Mutating a minibinder against a Chloroflexota DUF4258 protein

The site on this DUF4258 domain-containing protein from Chloroflexota posed a mixed chemical problem. Aliphatic and aromatic side chains from helices and strands lay beside charges of both signs, so a binder had to cover greasy surface while accommodating polar neighbours. The binding verdicts below came from assessing predicted structures, and nothing was measured.

Target sequence: MPADRRIVFTEYARMRMHQRDIGEGEARVALAASSSRHRRRKDGRSEVTERFGRRTLLVVYRYGGQTITVINAMWK

Starting 70-residue binder: NEEEEERELEKMVALMKTLAGQINFAKIMIEITREAAEQSKKVGDMKRYKKFKRHLAEYKKILRRLKALQ

A model of the two together, with the target as the first chain:
């Protein structure tokens, strides 16, 4: 299926999300944010933020090989 | 190893800058956003559903403009 195969979570990201009580569903919601909430970092990685109630989720990812690879996620 | 790691990073950055890379990224964002909208509707979150429908329209517009530049 298109979206399930296009989003991959690294082992590191899964571990940190578990530690931080972040679900994969929340990361997927954040990735679906408006284009204006995505930004490119100087190291070639990208970030997106999305508000969940009183907290904001930051998802760090990279795009390459026609997939989005989530590298990290954290509550701000 | 060597210089290959630097060149591979530069190629990935250039891919995002190229028209083909931007088109592919927009297509991926359309798929992600469509599925987020459908999941929101499935669980009854209509505020989120409407938001993702707006985002979906935004990405489709971006894709159309990018394709027009080819």
């Amino acid at each position: 299926m298109p979206a399930d195969r296009r989003i991959v979570f690294t082992e590191y990201a899964r571990m940190r999300m578990h530690q931080r009580d972040i679900g994969e569903g929340e990361a997927r919601v954040a990735l679906a944010a408006s284009s204006s909430r995505h930004r490119r970092r100087k190291d070639g990685r990208s970030e997106v933020t999305e508000r969940f109630g009183r907290r904001t989720l930051l998802v760090v990812y990279r795009y390459g090989g026609q997939t989005i690879t989530v590298i990290n996620a954290m509550w701000k | 190893n060597e210089e290959e790691e630097e060149r591979e990073l530069e190629k990935m950055v250039a891919l995002m800058k190229t028209l083909a890379g931007q088109i592919n990224f927009a297509k991926i964002m359309i798929e992600i956003t469509r599925e987020a909208a459908e999941q929101s509707k499935k669980v009854g979150d209509m505020k989120r559903y409407k938001k993702f429908k707006r985002h979906l329209a935004e990405y489709k517009k971006i894709l159309r403009r990018l394709k027009a530049l080819q």

Round 1 tried I28→N + E31→D in the binder's second helix. I28 lay against target R6, Y63, Q66 and I68, and E31 formed a salt bridge with target R6. Against the starting design, the prediction came back far worse. No reliable bound arrangement emerged, perhaps because a polar amide suited that partly greasy spot poorly, though shortening the acid could also have hurt.

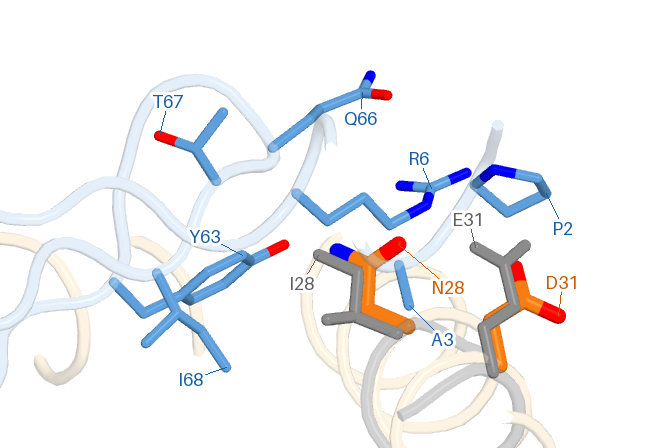
I28→N + E31→D near target R6, Y63, Q66 and I68, with old side chains gray, new ones orange and target residues blue. In every panel, a dashed line is a polar contact in that particular model; the text follows the consensus of the predictions, so the two can differ.

Round 2 tested M29→Q + K51→Q. Binder M29 grazed target L31, H38 and I68, while K51 paired with target E50. The mutations were predicted to reduce affinity sharply. The binder had no convincing placement, and losing either the hydrophobic side chain or the charge pair might have been responsible.

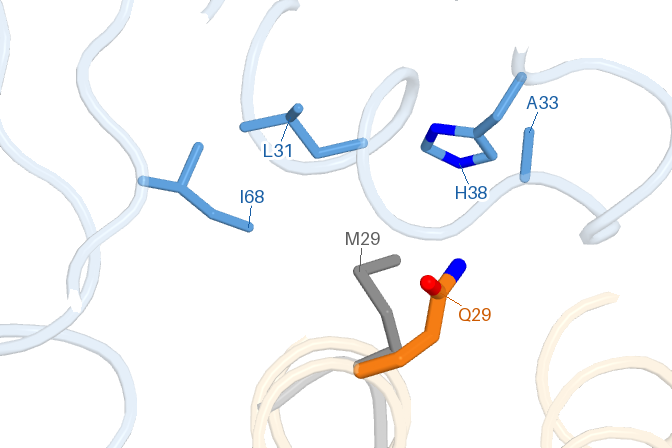
M29→Q near target L31, H38 and I68.

Round 3 made L9→N + I62→Q, at binder residues that only brushed target D43 and S35, respectively. The computed verdict was essentially no change. N9 rested on D43 and Q62 still skimmed S35, suggesting that these edge positions tolerated polar groups. The starting design remained the best so far.

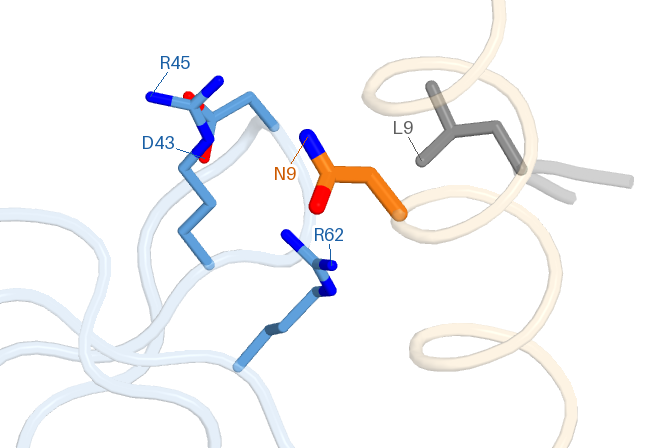
L9→N near target D43, R45 and R62.

Round 4 combined I28→D + E58→Y. Binder I28 occupied its spot between target R6, Y63, Q66 and I68, and E58 hydrogen-bonded to target S34 and the S35 backbone. Modelled binding was much looser, with no dependable pose. Stripping water from a carboxylate beside I68 was probably costly, although the lost hydrogen bonds may have contributed.

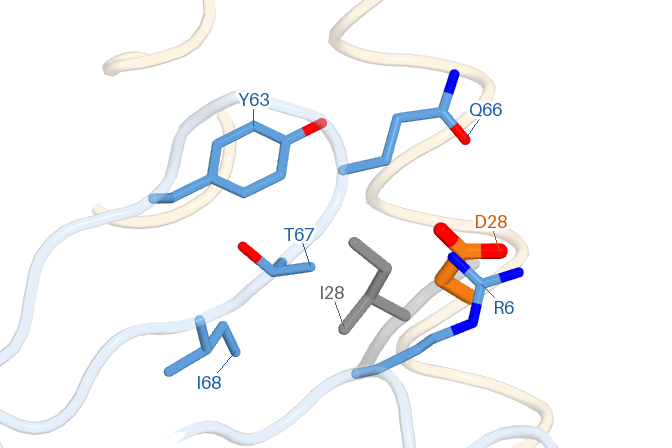
I28→D near target R6, Y63 and I68.

Round 5 introduced I32→V + R48→F. Binder I32 sat on target I7, L31 and A32, and R48 on target V29. Predicted binding moved steeply downward, and the complex could not be modelled with confidence. Valine may have underfilled the hydrophobic patch, or a rigid ring may have fitted badly in place of the flexible arginine.

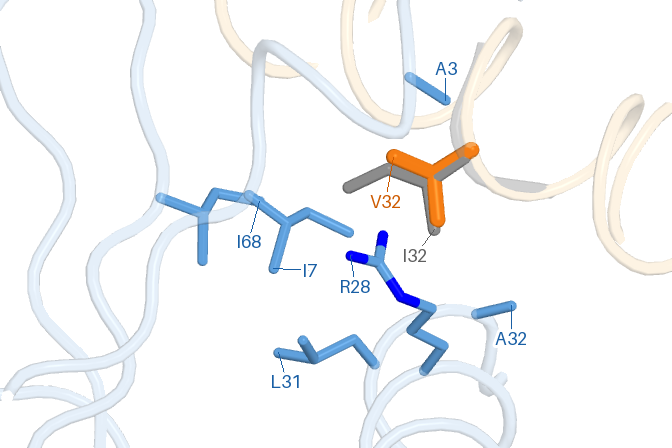
I32→V near target I7, L31 and A32.

Round 6 tried F25→L + I32→K + F52→L. Binder F25 touched target Y61 and Y63, I32 covered target I7, L31 and A32, and F52 met target V29 and A32. The change greatly decreased expected affinity. With no trustworthy pose, I could only suspect the charge placed on a greasy patch, since two aromatic rings had gone as well.

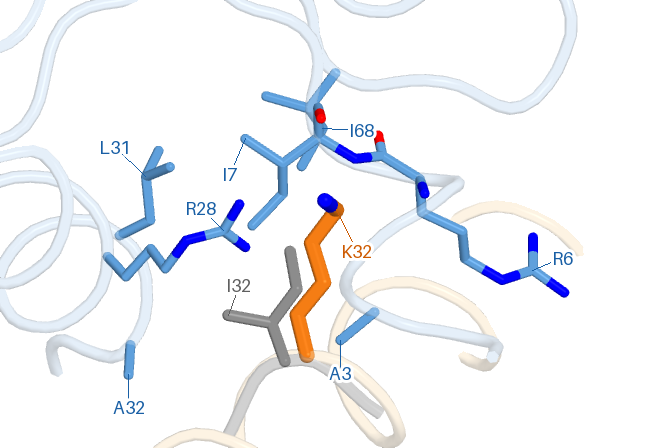
I32→K near target I7, L31 and A32.

Round 7 tested N24→D + E35→L. Binder N24 grazed target Y63 and Q66, while E35 contacted target A3, hydrogen-bonded to its backbone and sat near the like charge of target D4. The prediction was better than for the starting design. L35 packed against D4, D24 had no consistent partner, and binder F25 and M29 gained contact with target H38. Relief of acid-to-acid repulsion was a plausible reason, though the mutations were not separated. Both were carried forward.

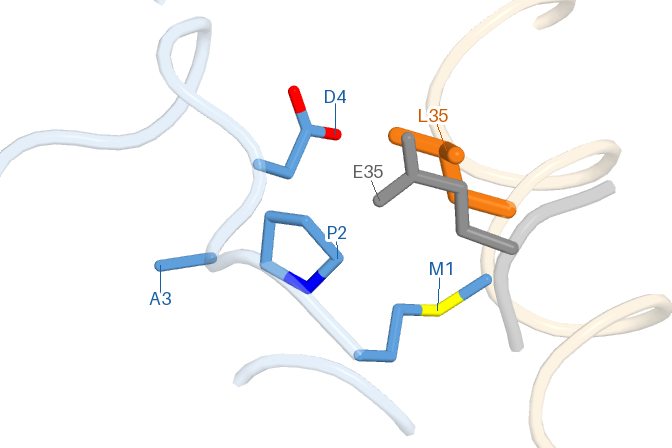
E35→L near target A3 and D4.

Round 8 added L15→R + M16→Q + K27→E, at three binder positions that had no stable target contact in the best design so far. The set was predicted to enhance affinity. R15 hydrogen-bonded to target S35 and the backbones of S35 and H38, Q16 lay on target Y63, and E27 formed a salt bridge with target R6. Together these apparently outweighed a few lost contacts elsewhere, and all three mutations were kept.

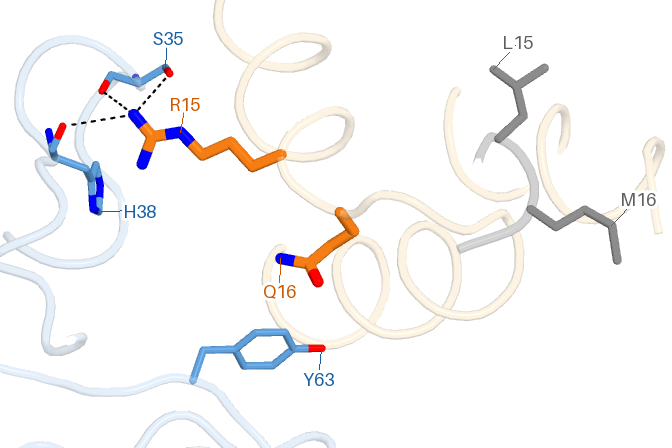
L15→R + M16→Q near target S35, H38 and Y63.

Round 9 made D24→P + E27→L + E31→Q. Binder D24 now hydrogen-bonded to target Q66, E27 paired with target R6, and E31 just reached target D4. The computed verdict was severe impairment. P24 only brushed target Y63 and L27 had no lasting contact, although Q31 hydrogen-bonded to R6. Proline may have disturbed the helix, and removing three acids may have made the approach to R6 less favorable.

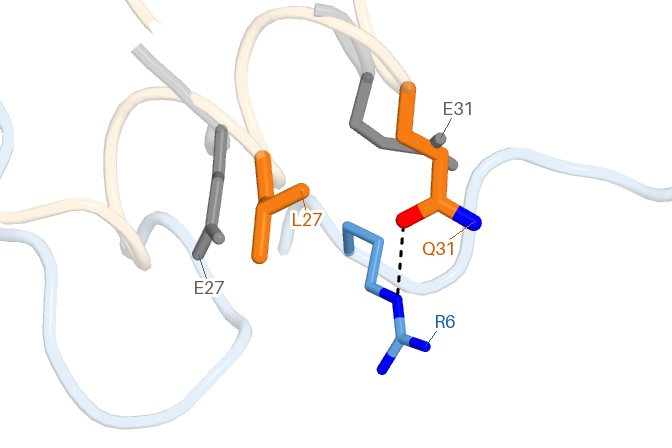
E31→Q + E27→L near target R6.

Round 10 tried K11→L + R34→Q. Binder K11 skimmed target S35, and R34 had no regular partner on the target. Modelled binding was looser than for the best design so far. Neither replacement held a target contact, and binder E31 even gained a salt bridge with target R6, so the contacts did not explain the decline.

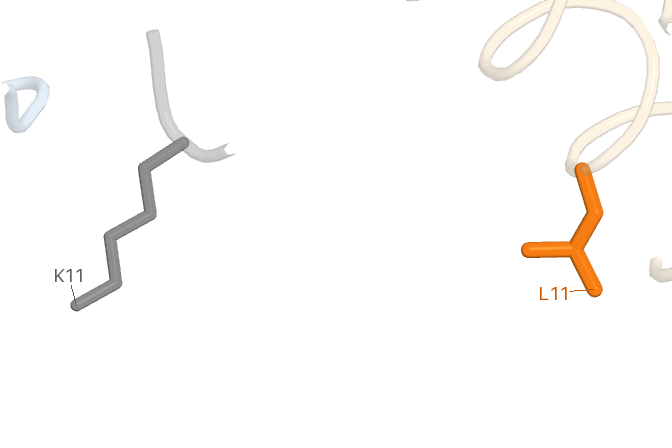
K11→L, with no target residue close enough to draw.

Round 11 combined I28→M + M29→N + L35→V. Binder I28 rested on target Y63, T67 and I68, M29 grazed target L31 and A32, and L35 now leaned on target R28. Predicted binding fell a long way, leaving no credible pose. Reshaping three hydrophobic residues on one helix probably spoiled the fit, and asparagine and valine are also relatively poor helix formers.

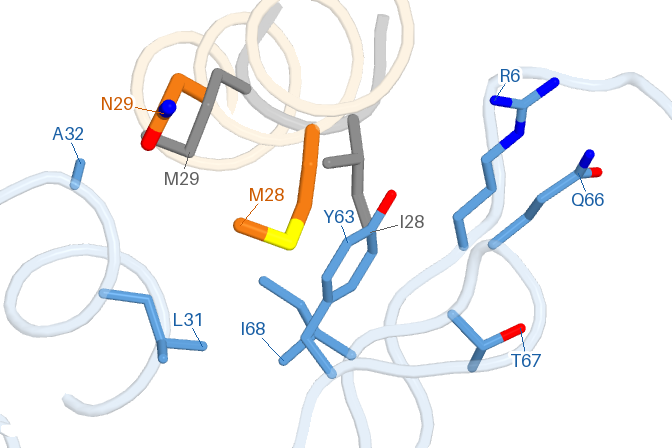
I28→M + M29→N near target L31, A32, Y63 and I68.

Round 12 tested Q16→E + D24→N + E27→K, whose original residues met target Y63, Q66 and R6, respectively. Expected affinity was about unchanged, and the variant was not kept. Each replacement packed against the same partner, without the hydrogen bond at 24 or the salt bridge at 27. Binder E31 paired with R6 instead, which may have compensated.

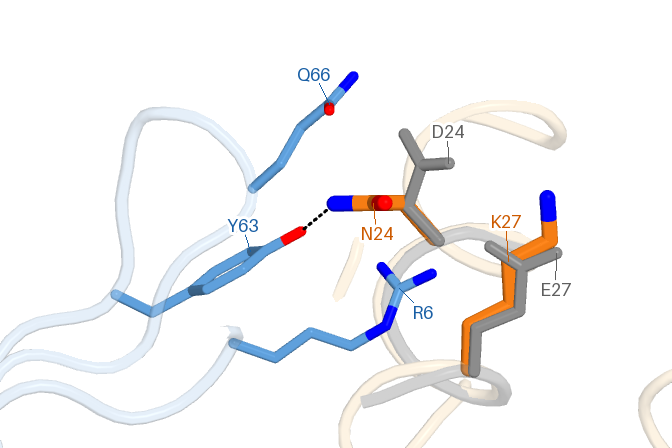
D24→N + E27→K near target R6, Y63 and Q66.

Round 13 introduced R15→A + E31→D + F52→L. Binder R15 hydrogen-bonded to target S35 and H38, E31 brushed target D4, and F52 covered target V29 and A32. The prediction was worse than for the best design so far. A15 lost its hold on the target, D31 touched target A3, and L52 only grazed A32. The lost hydrogen bonds and thinner packing were both reasonable suspects.

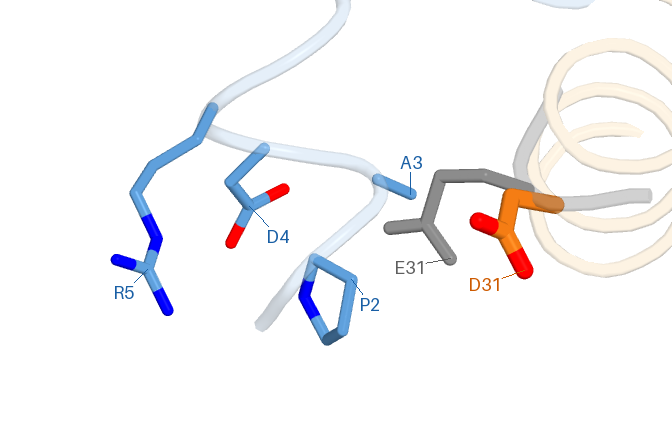
E31→D near target A3, D4 and R5.

Round 14 made L19→I + F25→Y + Q39→Y. Binder L19 had no consistent target contact, F25 lay on target Y63, and Q39 on target G25 and V29. The set was predicted to roughly preserve affinity. I19 stayed uninvolved, Y25 kept Y63, and Y39 added target E26 to its contacts. There seemed to be room for tyrosines but little reward, and none of these mutations was retained.

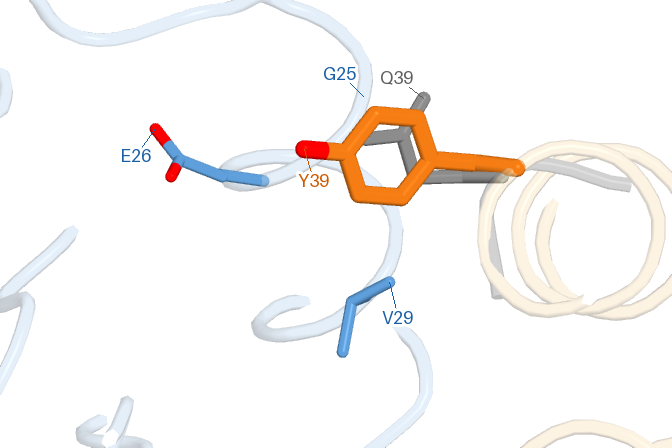
Q39→Y near target G25, E26 and V29.

Round 15 tried E31→D + F52→W, where binder E31 skimmed target D4 and F52 sat on target V29 and A32. The computed verdict was a large impairment. Yet W52 kept both partners, and D31 touched target A3 and formed a salt bridge with target R6. The contacts offered no clear explanation, though tryptophan may have been too bulky, or aspartate may have weakened the helix.

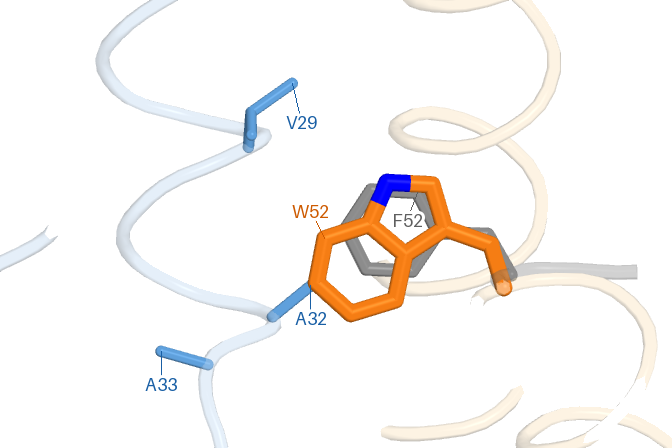
F52→W near target V29, A32 and A33.

Round 16 tested M12→F + E58→L. Binder M12 packed against target S35 and H38, while E58 no longer had a steady target contact. Modelled binding was tighter. F12 kept the same partners and L58 made no lasting contact. A flat ring may have fitted better against the histidine, or leucine may have steadied the third helix. Both mutations joined the best design so far.

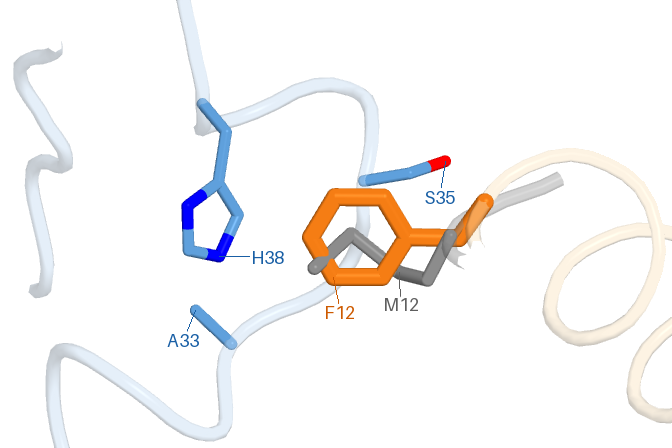
M12→F near target S35 and H38.

Round 17 combined E27→L + I28→V. Binder E27 paired with target R6, and I28 touched target R6, Y63, Q66 and I68. Predicted binding moved neither clearly up nor down, so the variant was not kept. L27 only brushed R6, and V28 held every partner except Y63. The salt bridge appeared dispensable, and a smaller branched hydrophobe seemed sufficient at 28.

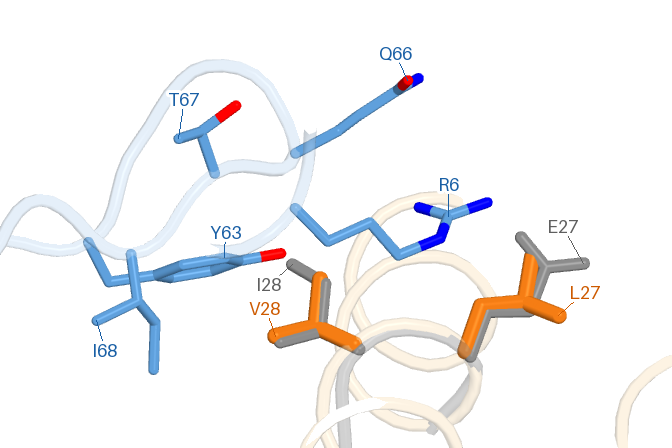
I28→V + E27→L near target R6, Y63, Q66 and I68.

Round 18 made F25→Y + I28→S. Binder F25 rested on target Y63, and I28 on target R6, Y63, Q66 and I68. The change greatly decreased expected affinity. Y25 kept Y63, but S28 traded all its packing for a hydrogen bond to R6. Since Y25 had been tolerated in round 14, serine was the likelier cause.

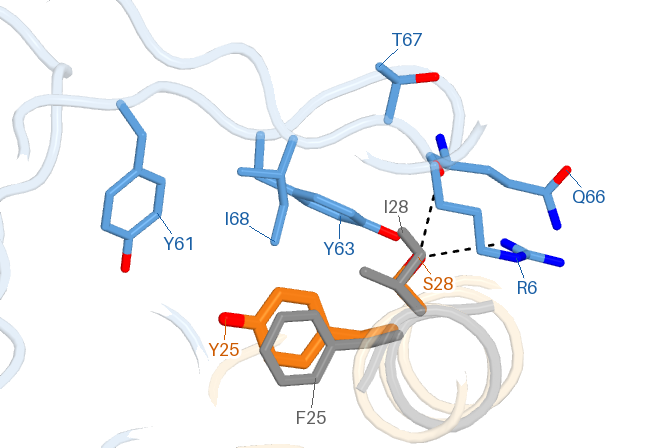
I28→S + F25→Y near target R6, Y61, Y63 and I68.

The overall best design came from round 16 and carried M12→F + L15→R + M16→Q + N24→D + K27→E + E35→L + E58→L. It was predicted to bind far better than the start, with a confidently modelled interface.

Final binder: NEEEEERELEKFVARQKTLAGQIDFAEIMIEITRLAAEQSKKVGDMKRYKKFKRHLALYKKILRRLKALQ

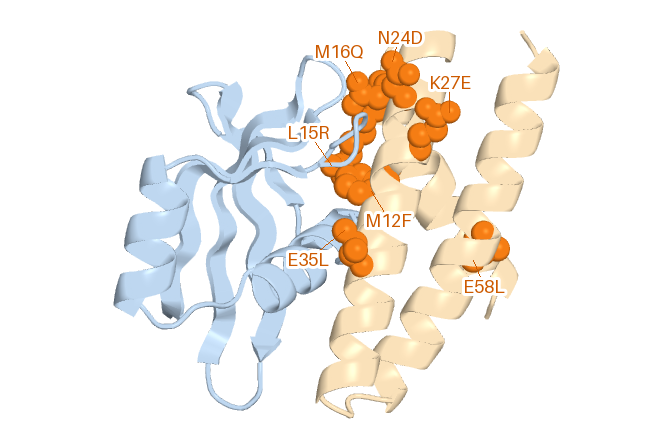
The whole final complex, with the target pale blue, the binder pale orange and side chains that differ from the start as orange spheres.

Overall, the predictions favored a hydrophobic centre with closely fitting side chains, although every round changed several positions and individual preferences remained inferences. Binder position 28 suited isoleucine or valine against target I68 and its neighbours, while variants with asparagine, aspartate, serine or methionine there fared badly. The favored designs also kept binder I32 on target I7, L31 and A32, binder F52 on target V29 and A32, and an aromatic ring at 25 against target Y63. Every variant that replaced binder M29, E31, I32 or F52 lost ground.

Around that centre, the predictions favored binder F12 and R15 by target S35 and H38, leucine at 35, and retaining R48, which finally paired with target E50. Binder positions 16, 24 and 27 were more forgiving. The things to avoid were polar groups on the greasy centre, size changes at 32 or 52 and, more tentatively, proline at 24 or an acid at 35 beside target D4.